# Nanobody design against an alphaproteobacterial ester cyclase

The target was an ester cyclase from Alphaproteobacteria.

Target sequence: MKLDHHTKKKVHFMDAIITGSDATQAARLDSLRRFYAAFSTGDAAELDEALTADWDEEPRNQGQDPGREPMKQFIAGVRQALPDLTIEIKEVVFGDQKVAVRAEMRGTHTADFFGVPATGRPYAIRLHEFHSFEGSQIAYTWHLEDWFGFLSQIGAWPVAPGGDEA

Starting nanobody, numbered sequentially along the chain: EVQLVESGGGLVQPGGSLRLSCTASGMIFPINIMGWYRQAPGNQRELAATISWIGHKKYADSVKGRFTISRDKNTVYLQMNSLKPEDTAVYYCHLKVFLGPLDTIDYWGQGTQVTVSS

Folding the sequences together gives this model.
């Protein structure tokens, strides 16, 4: 019995723009899907398939150790701060040595973030990342998030006049 | 390098007033929280008041209505009125800078003594 033809059963990469394909690229695409899904679901076990054990990133948070296991703890922190966060891959470009990803992160601002109390406002910001691989696993990630866009969308930019105690 | 310079402490009688100031110098990322923590002898350091880069203020319950925090760019002020002996403490200027949403650096001043005694 169908209740609604517009209801989708799962999220796919079917609408994402993919440049380049072969057996190695298909496996690497699966690793990318698992990496971003770990943020969307909080299922950090996905990283065991997606990342090498000695995975690293740039920039790395102040004081964070490199590696897959510390990244699991970081994801737990992100989920606590942004519990309904999801990431959608928009485009993947496979090069010889690196893979570029254009993605969008969205959710609702429901907790203190950047020193801003919860606003209840939705956000949708761009993620632009590059990855390198060892076989089918991601070995290194260069990442950039549009945090200015985030702050603008939740109303923290431009800075409001000094407020009363909340 | 970031440095915090505090001033304004001292000895005052109960019911009196003091105004603390703290200036952060160096390369200060604009997304930050400044404020004051205090530590009385034998106690742990506790929040007194903070003010964020968007002007959002927080106060400890014990100082609400008596202390007023304000800031002008990288200088934070704490106006302390109706001072009580239990306000006696070392007051530390604090700066929390956001390099990312979960990536912060904390800086502390050397502290300034406030003594409320008759």
């Amino acid at each position: 019995m169908k209740l609604d033809h517009h209801t989708k059963k799962k999220v796919h990469f079917m609408d994402a723009i993919i440049t380049g394909s072969d057996a190695t690229q298909a496996a690497r695409l699966d690793s990318l899907r698992r990496f971003y899904a770990a943020f969307s679901t909080g299922d950090a076990a996905e990283l065991d398939e997606a990342l090498t054990a000695d995975w690293d990133e740039e920039p790395r948070n102040q004081g964070q150790d490199p590696g897959r296991e510390p990244m699991k703890q970081f994801i737990a922190g992100v989920r606590q701060a942004l519990p309904d966060l999801t990431i959608e891959i928009k485009e993947v470009v496979f090069g010889d040595q690196k893979v570029a990803v254009r993605a969008e992160m969205r959710g609702t601002h429901t907790a203190d973030f950047f020193g801003v109390p919860a606003t209840g406002r939705p956000y949708a910001i761009r993620l632009h990342e590059f990855h390198s691989f060892e076989g089918s696993q991601i070995a290194y990630t260069w990442h950039l998030e549009d945090w200015f866009g985030f702050l603008s969308q939740i109303g923290a930019w431009p800075v409001a006049p000094g407020g009363d105690e909340a | 390098e970031v440095q915090l310079v505090e001033s304004g402490g001292g000895l005052v009688q109960p019911g009196g007033s003091l105004r603390l100031s703290c200036t952060a110098s160096g390369m200060i990322f604009p997304i930050n929280i400044m404020g004051w923590y205090r530590q009385a002898p034998g106690n742990q350091r506790e929040l007194a008041a903070t003010i964020s880069w968007i002007g959002h203020k927080k106060y400890a319950d014990s100082v609400k209505g008596r202390f007023t925090i304000s800031r002008d760019k990288n200088t934070v002020y704490l106006q302390m009125n109706s001072l009580k002996p239990e306000d006696t403490a070392v007051y530390y200027c604090h700066l929390k800078v956001f390099l990312g949403p979960l990536d912060t650096i904390d800086y502390w001043g050397q502290g300034t003594q406030v003594t409320v005694s008759s």

Every structure and binding effect described here is a computed prediction, and none of these nanobodies was made or measured.

## W53F/I105S

The starting nanobody served as the baseline, the best design so far, on which each variant was built. Its CDR2 residue W53 hydrogen-bonded to the backbone of target F114 and lay against V116, L151, A156 and V159, while I105 in CDR3 rested on target Q62. This variant made them phenylalanine and serine.

Predicted affinity was lower. S105 formed a hydrogen bond with Q62, but F53 kept only V116 and A156, and the salt bridge from binder K58 to target D112 disappeared. Phenylalanine is smaller than tryptophan and lacks its ring NH, which may explain the decline.

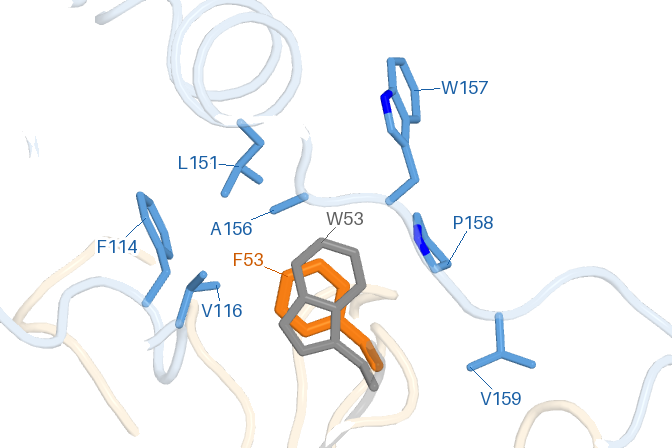
W53F beside target F114, V116, L151 and A156, with the old side chain in gray, the new one in orange and target residues in blue. Only one of the repeated predictions is pictured each time, with dashes for its possible hydrogen bonds; a bond that most other predictions lack is treated as absent in the text.

## W53V/G55N

Valine replaced W53, with its hydrogen bond and broad hydrophobic footprint, and asparagine replaced G55, which only grazed target G163.

The calculation disfavored the pair. V53 made no lasting contact, N55 merely brushed target A166, and binder K58 again lost its salt bridge. Valine was probably too short to reach the surface that tryptophan had covered.

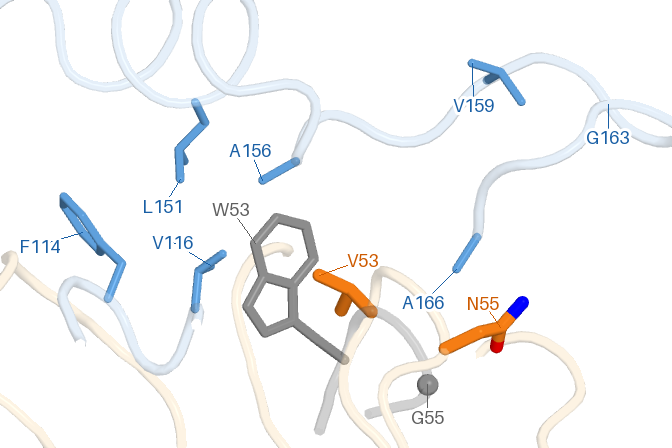
W53V/G55N with target F114, V116, L151, A156, G163 and A166.

## I54R/F98W

Binder I54, which sat against target V116, became arginine. F98, which lay on the target loop at F114 and G115, became tryptophan.

The swaps were predicted to be tolerated, with little net change, and were not retained. R54 left V116 for A156 and V159, hydrogen-bonding to the A156 backbone, while W98 kept the contacts of phenylalanine. The arginine seemed to trade one modest interaction for another.

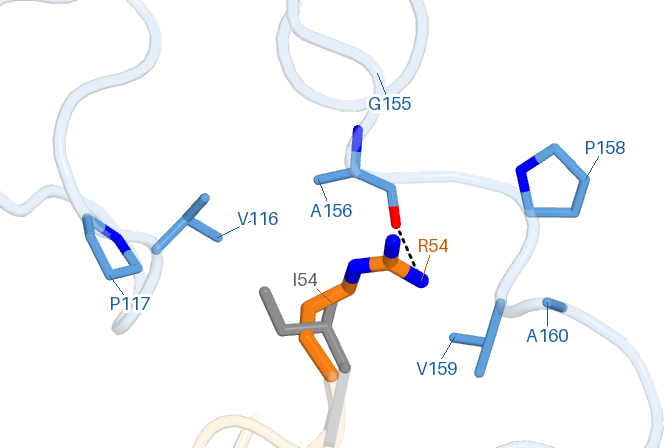
I54R with target V116, A156 and V159.

## F98W/D103N

Tryptophan again replaced F98 over target F114 and G115. Asparagine replaced D103, which touched target N61 and Q62 and hydrogen-bonded to the Q62 backbone.

The modelled interface deteriorated sharply. N103 preserved that bond, but W98 left G115 and spread onto target W147, F148 and L151. Binder F29 and I31 also reached F148, while W53 lost its hydrogen bond to target F114 and P101 lost its packing there. The added aromatic contacts may have come at the cost of the hold on that loop.

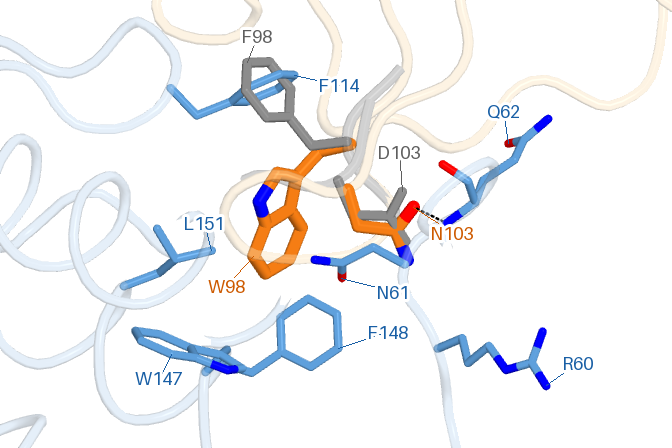
F98W/D103N with target N61, Q62, F114, W147, F148 and L151.

## G55H/D103N

Here D103N, at the residue bonded to target Q62, was paired with histidine in place of G55, which lay at the fringe near target G163.

Predicted affinity was essentially unchanged, and the baseline stood. H55 only skimmed target V159 and D164, and N103 kept N61 and the Q62 backbone bond. The negative charge at 103 therefore looked dispensable, and D103N alone seemed unlikely to explain the previous result.

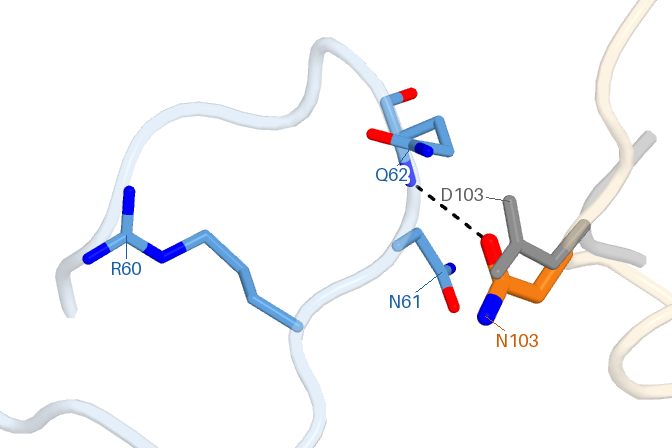
D103N with target R60, N61 and Q62.

## S52K/F98W

Binder S52, in marginal contact with target G115, became lysine, alongside the tryptophan swap at F98 on target F114 and G115.

This combination was predicted to be severely damaging. K52 hydrogen-bonded to the G115 backbone and W98 stayed on the loop, but binder W53 lost its bond to F114, I54 left V116 and I33 left G115. Since F98W had been tolerated with I54R, crowding by the long lysine was a plausible cause, although the tryptophan may have contributed.

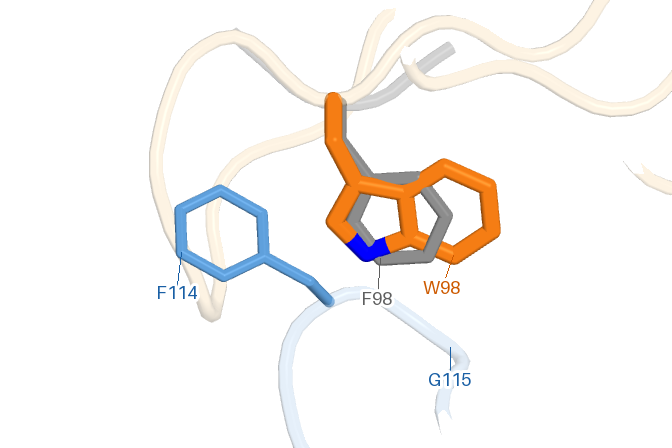
F98W with target F114 and G115.

## I54V/L102F

Binder I54, on target V116, was shortened to valine. L102 in CDR3, which lay against F74, G77 and V78 of a target helix, was enlarged to phenylalanine.

The modelled interface improved, and this variant became the baseline. F102 kept F74 and V78, added target A81, F113 and W147, and hydrogen-bonded to N61 through its backbone. V54 still touched V116, and its neighbor S52 now packed on target G115 and bonded to its backbone. The ring probably filled a hydrophobic pocket more completely than leucine, though the two swaps were not separated.

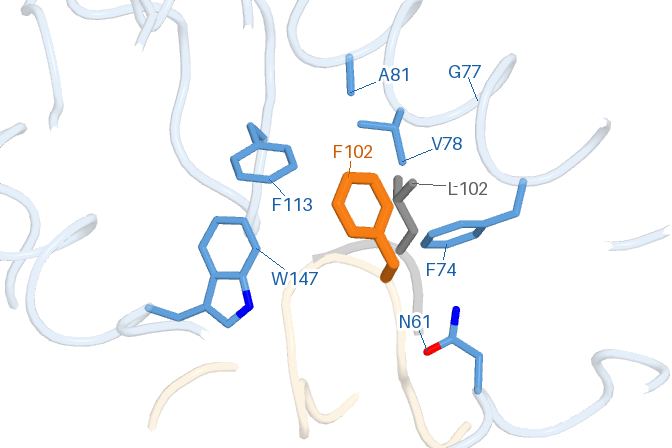
L102F with target N61, F74, V78, A81, F113 and W147.

## I33S/P101F

Serine replaced I33, a CDR1 residue resting on target G115. Phenylalanine replaced P101, which nestled against target F113, F114 and W147.

The variant was disfavored by the calculation and set aside. The nanobody shifted on the target, and S33 hardly reached G115. F101 left F114 and extended to F74, V78 and L82, while binder F102 lost target W147. The adjacent rings may have competed for the same pocket.

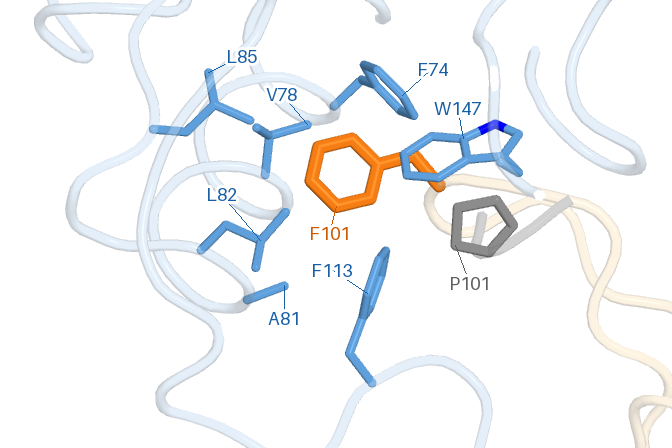
P101F with target F74, V78, L82, F113 and W147.

## V54T/I105Y

Binder V54, against target V116, became the similarly shaped but polar threonine, and I105, against target Q62, became tyrosine.

Predicted affinity fell steeply. Y105 stayed on Q62, but T54 nearly lost V116. Binder S52 came away from target G115, and F102 lost its backbone bond to N61. A hydroxyl may have been a poor match for V116, but with losses at both CDR2 and CDR3, either swap could have been responsible.

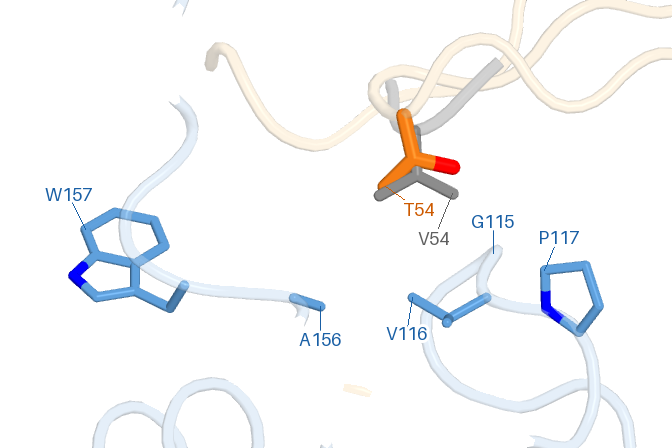
V54T with target G115, V116 and P117.

## H56V/D103H

Valine replaced H56, which lay on target P117, and histidine replaced D103, which touched target N61 and bonded to the Q62 backbone.

The calculation strongly disfavored these swaps. V56 retained P117, whereas H103 lost both aspartate interactions and simply rested on Q62. The backbones of binder F102 and T104 made new bonds to Q62, but I33 and S52 lost target G115. The bulkier histidine may have reseated CDR3 at the expense of the other loops.

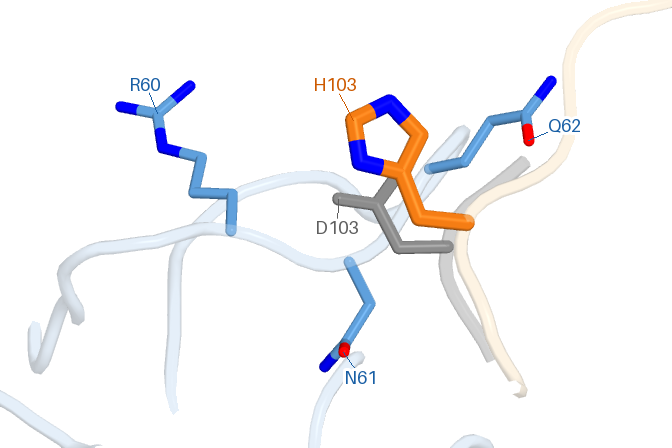
D103H with target R60, N61 and Q62.

## V97D/G100T

In CDR3, V97 had no lasting contact with the target and G100 only brushed target F114. They became aspartate and threonine.

The pair was predicted to be advantageous and was carried forward as the new baseline. T100 packed against target W147 and binder F102 extended to L82, although F98 left G115. Threonine offers more surface and less backbone freedom than glycine, so it may have both filled a gap and steadied the loop. D97 made no steady target contact, leaving its share unexplained.

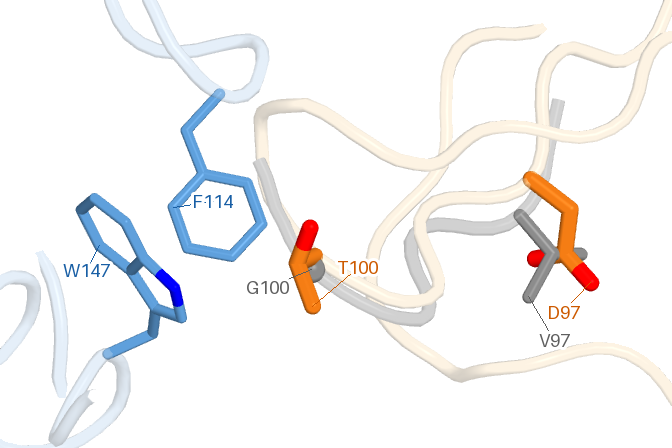
V97D/G100T with target F114 and W147.

## S52R/Y59F

Binder S52, now packed on target G115 and bonded to its backbone, became arginine. Y59, which had no steady target contact, became phenylalanine.

The modelled interface deteriorated badly, so the baseline was kept. R52 reached target P117 and formed a salt bridge with D112, but binder K58 lost its own bridge to D112 and V54 lost V116. F59 stayed out of contact. As with lysine, a long cationic side chain at 52 seemed to displace interactions that were already there.

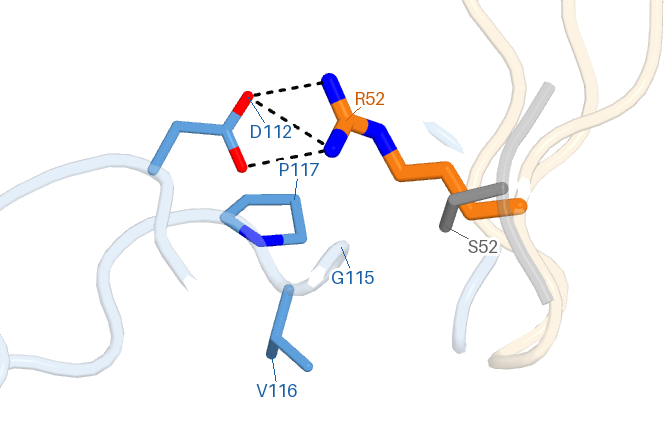
S52R with target D112, G115 and P117.

## I51M/P101V

Methionine replaced I51, which made no lasting target contact, and valine replaced P101 against target F113, F114 and W147.

Predicted affinity was much lower. M51 remained out of contact and V101 kept the partners of proline, but binder T100 lost target W147 and F102 lost A81 and L82. Proline restricts the backbone, so its role may have been to position the residues on either side.

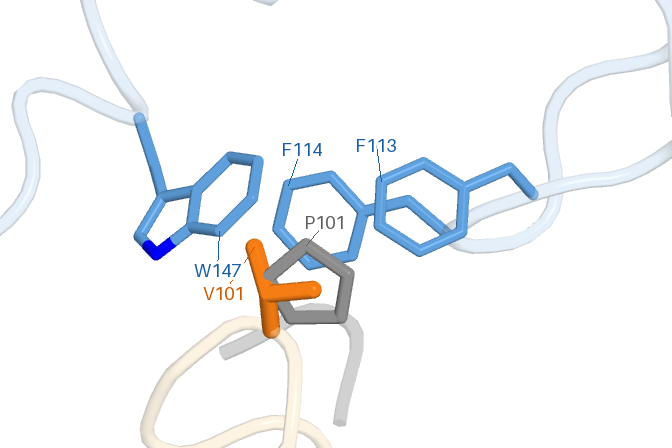
P101V with target F113, F114 and W147.

## I33S/P101V

The same valine swap at P101, on target F113, F114 and W147, was combined with serine in place of I33, on target G115.

This too was heavily disfavored by the calculation. S33 lost steady contact, and although V101 held its partners, T100 and F102 suffered the same losses as before. Their recurrence with a different companion swap pointed to P101V as the likely cause.

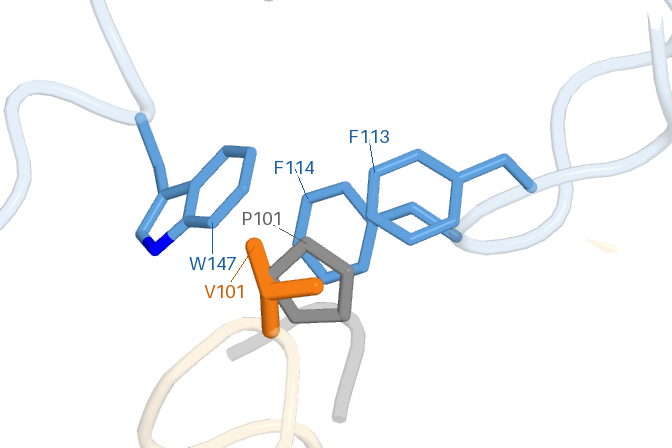
P101V shown against target F113, F114 and W147.

## I51L/P101N

Binder I51, without a steady target partner, became leucine, and P101, among target F113, F114 and W147, became asparagine.

The swaps were predicted to be highly damaging. L51 made no contact, and N101 only grazed target P59 and W147. Binder T100 lost W147, while F102 lost A81 and its bond to N61. A polar amide probably supplied neither the rigidity of proline nor a suitable surface for these aromatic rings.

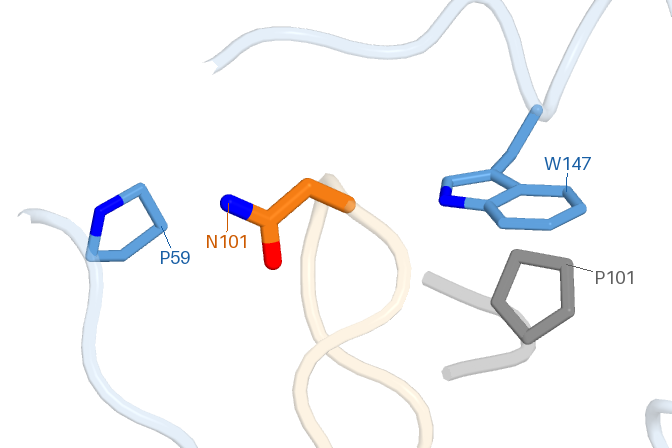
P101N with target P59 and W147, the old binder overlaid on the new pose.

## P101L/D103L

Leucine replaced both P101, on target F113, F114 and W147, and D103, which touched target N61 and bonded to the Q62 backbone.

The modelled interface deteriorated greatly, and the binder changed position. L101 kept the aromatic contacts. L103 moved onto target P59 and bonded to N61 through its backbone, but lost Q62. Binder T100 left W147, and F102 left V78 and A81 while picking up E145. Losing the proline and a polar anchor together probably unseated the CDR3 tip.

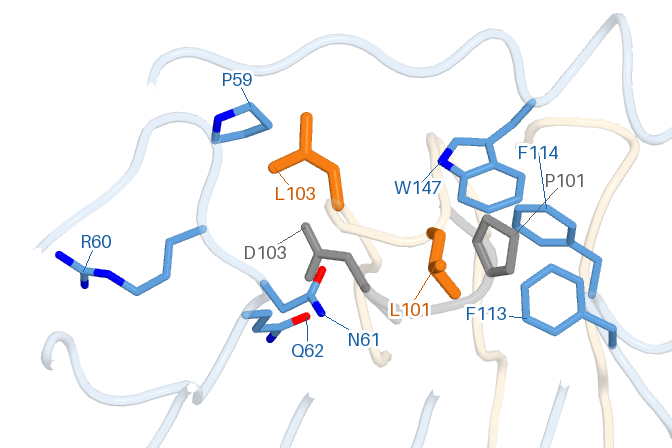
P101L/D103L with target P59, N61, Q62, F113, F114 and W147.

## P101A/D103E

P101, against the same target aromatics, became alanine, and D103, at target N61 and Q62, was lengthened to glutamate.

Predicted affinity dropped, though less steeply than with the leucines. A101 kept its contacts, but E103 exchanged N61 and Q62 for target P59. Binder F102 lost A81, L82 and its bond to N61. Retaining the charge did not preserve the Q62 bond, suggesting that length and hydrogen-bond geometry mattered more at 103.

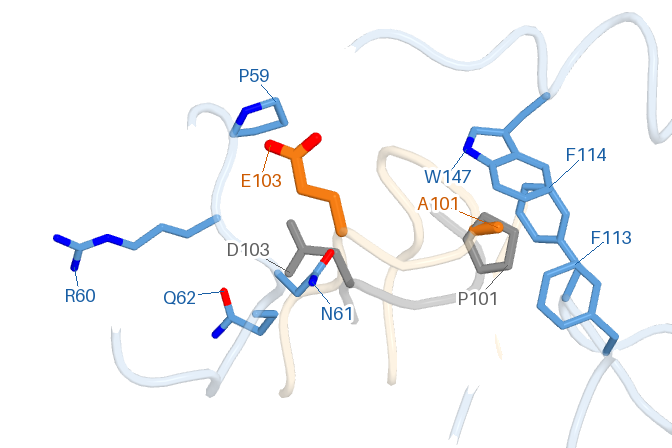
P101A/D103E with target P59, N61, Q62, F113, F114 and W147.

## The overall design and what the target wants

The best design carried I54V/V97D/G100T/L102F. Its predicted affinity was much higher than that of the starting nanobody, and its interface was modelled with confidence.

Final sequence: EVQLVESGGGLVQPGGSLRLSCTASGMIFPINIMGWYRQAPGNQRELAATISWVGHKKYADSVKGRFTISRDKNTVYLQMNSLKPEDTAVYYCHLKDFLTPFDTIDYWGQGTQVTVSS

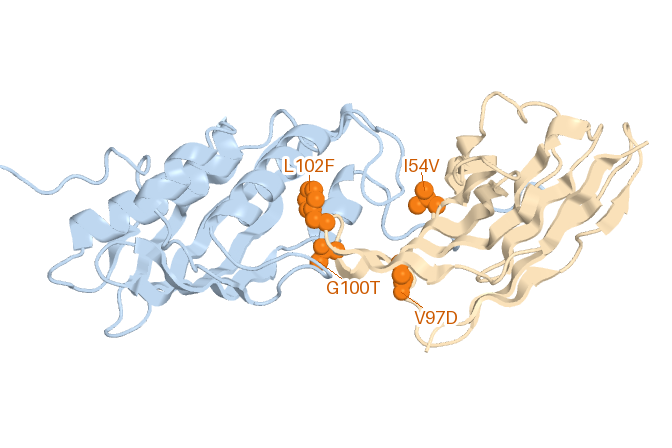
The whole final complex, with the target in pale blue, the binder in pale orange and the side chains that differ from the start as orange spheres.

Because swaps came in pairs, the preferences at single positions remain inferences. In CDR3, the predictions favored an aromatic ring at 102, set among target F74, V78, A81, L82, F113 and W147, with proline at 101 and threonine at 100 against W147. Every variant that replaced P101 was disfavored and cost F102 some of its contacts, even when the new residue touched the same partners as proline. Position 103 suited a short polar side chain, aspartate or asparagine, able to bond to the Q62 backbone. Variants with histidine, leucine or glutamate there fared worse.

Along the target loop from D112 to P117, the predictions favored a small serine at 52 on G115, tryptophan at 53 bonded to the F114 backbone, and lysine at 58 paired with D112. Hydrophobic packing from binder I31, I33, V54 and F98, together with H56 on P117, completed that side of the interface, although arginine at 54 was tolerated in one pairing.

The calculations argued against long cationic residues at 52 and smaller side chains at 53, and tryptophan at 98 never brought a predicted gain. Above all, they disfavored new contacts that came at the expense of the F102 pocket or the hydrogen bonds to the target's F114 and G115 backbone.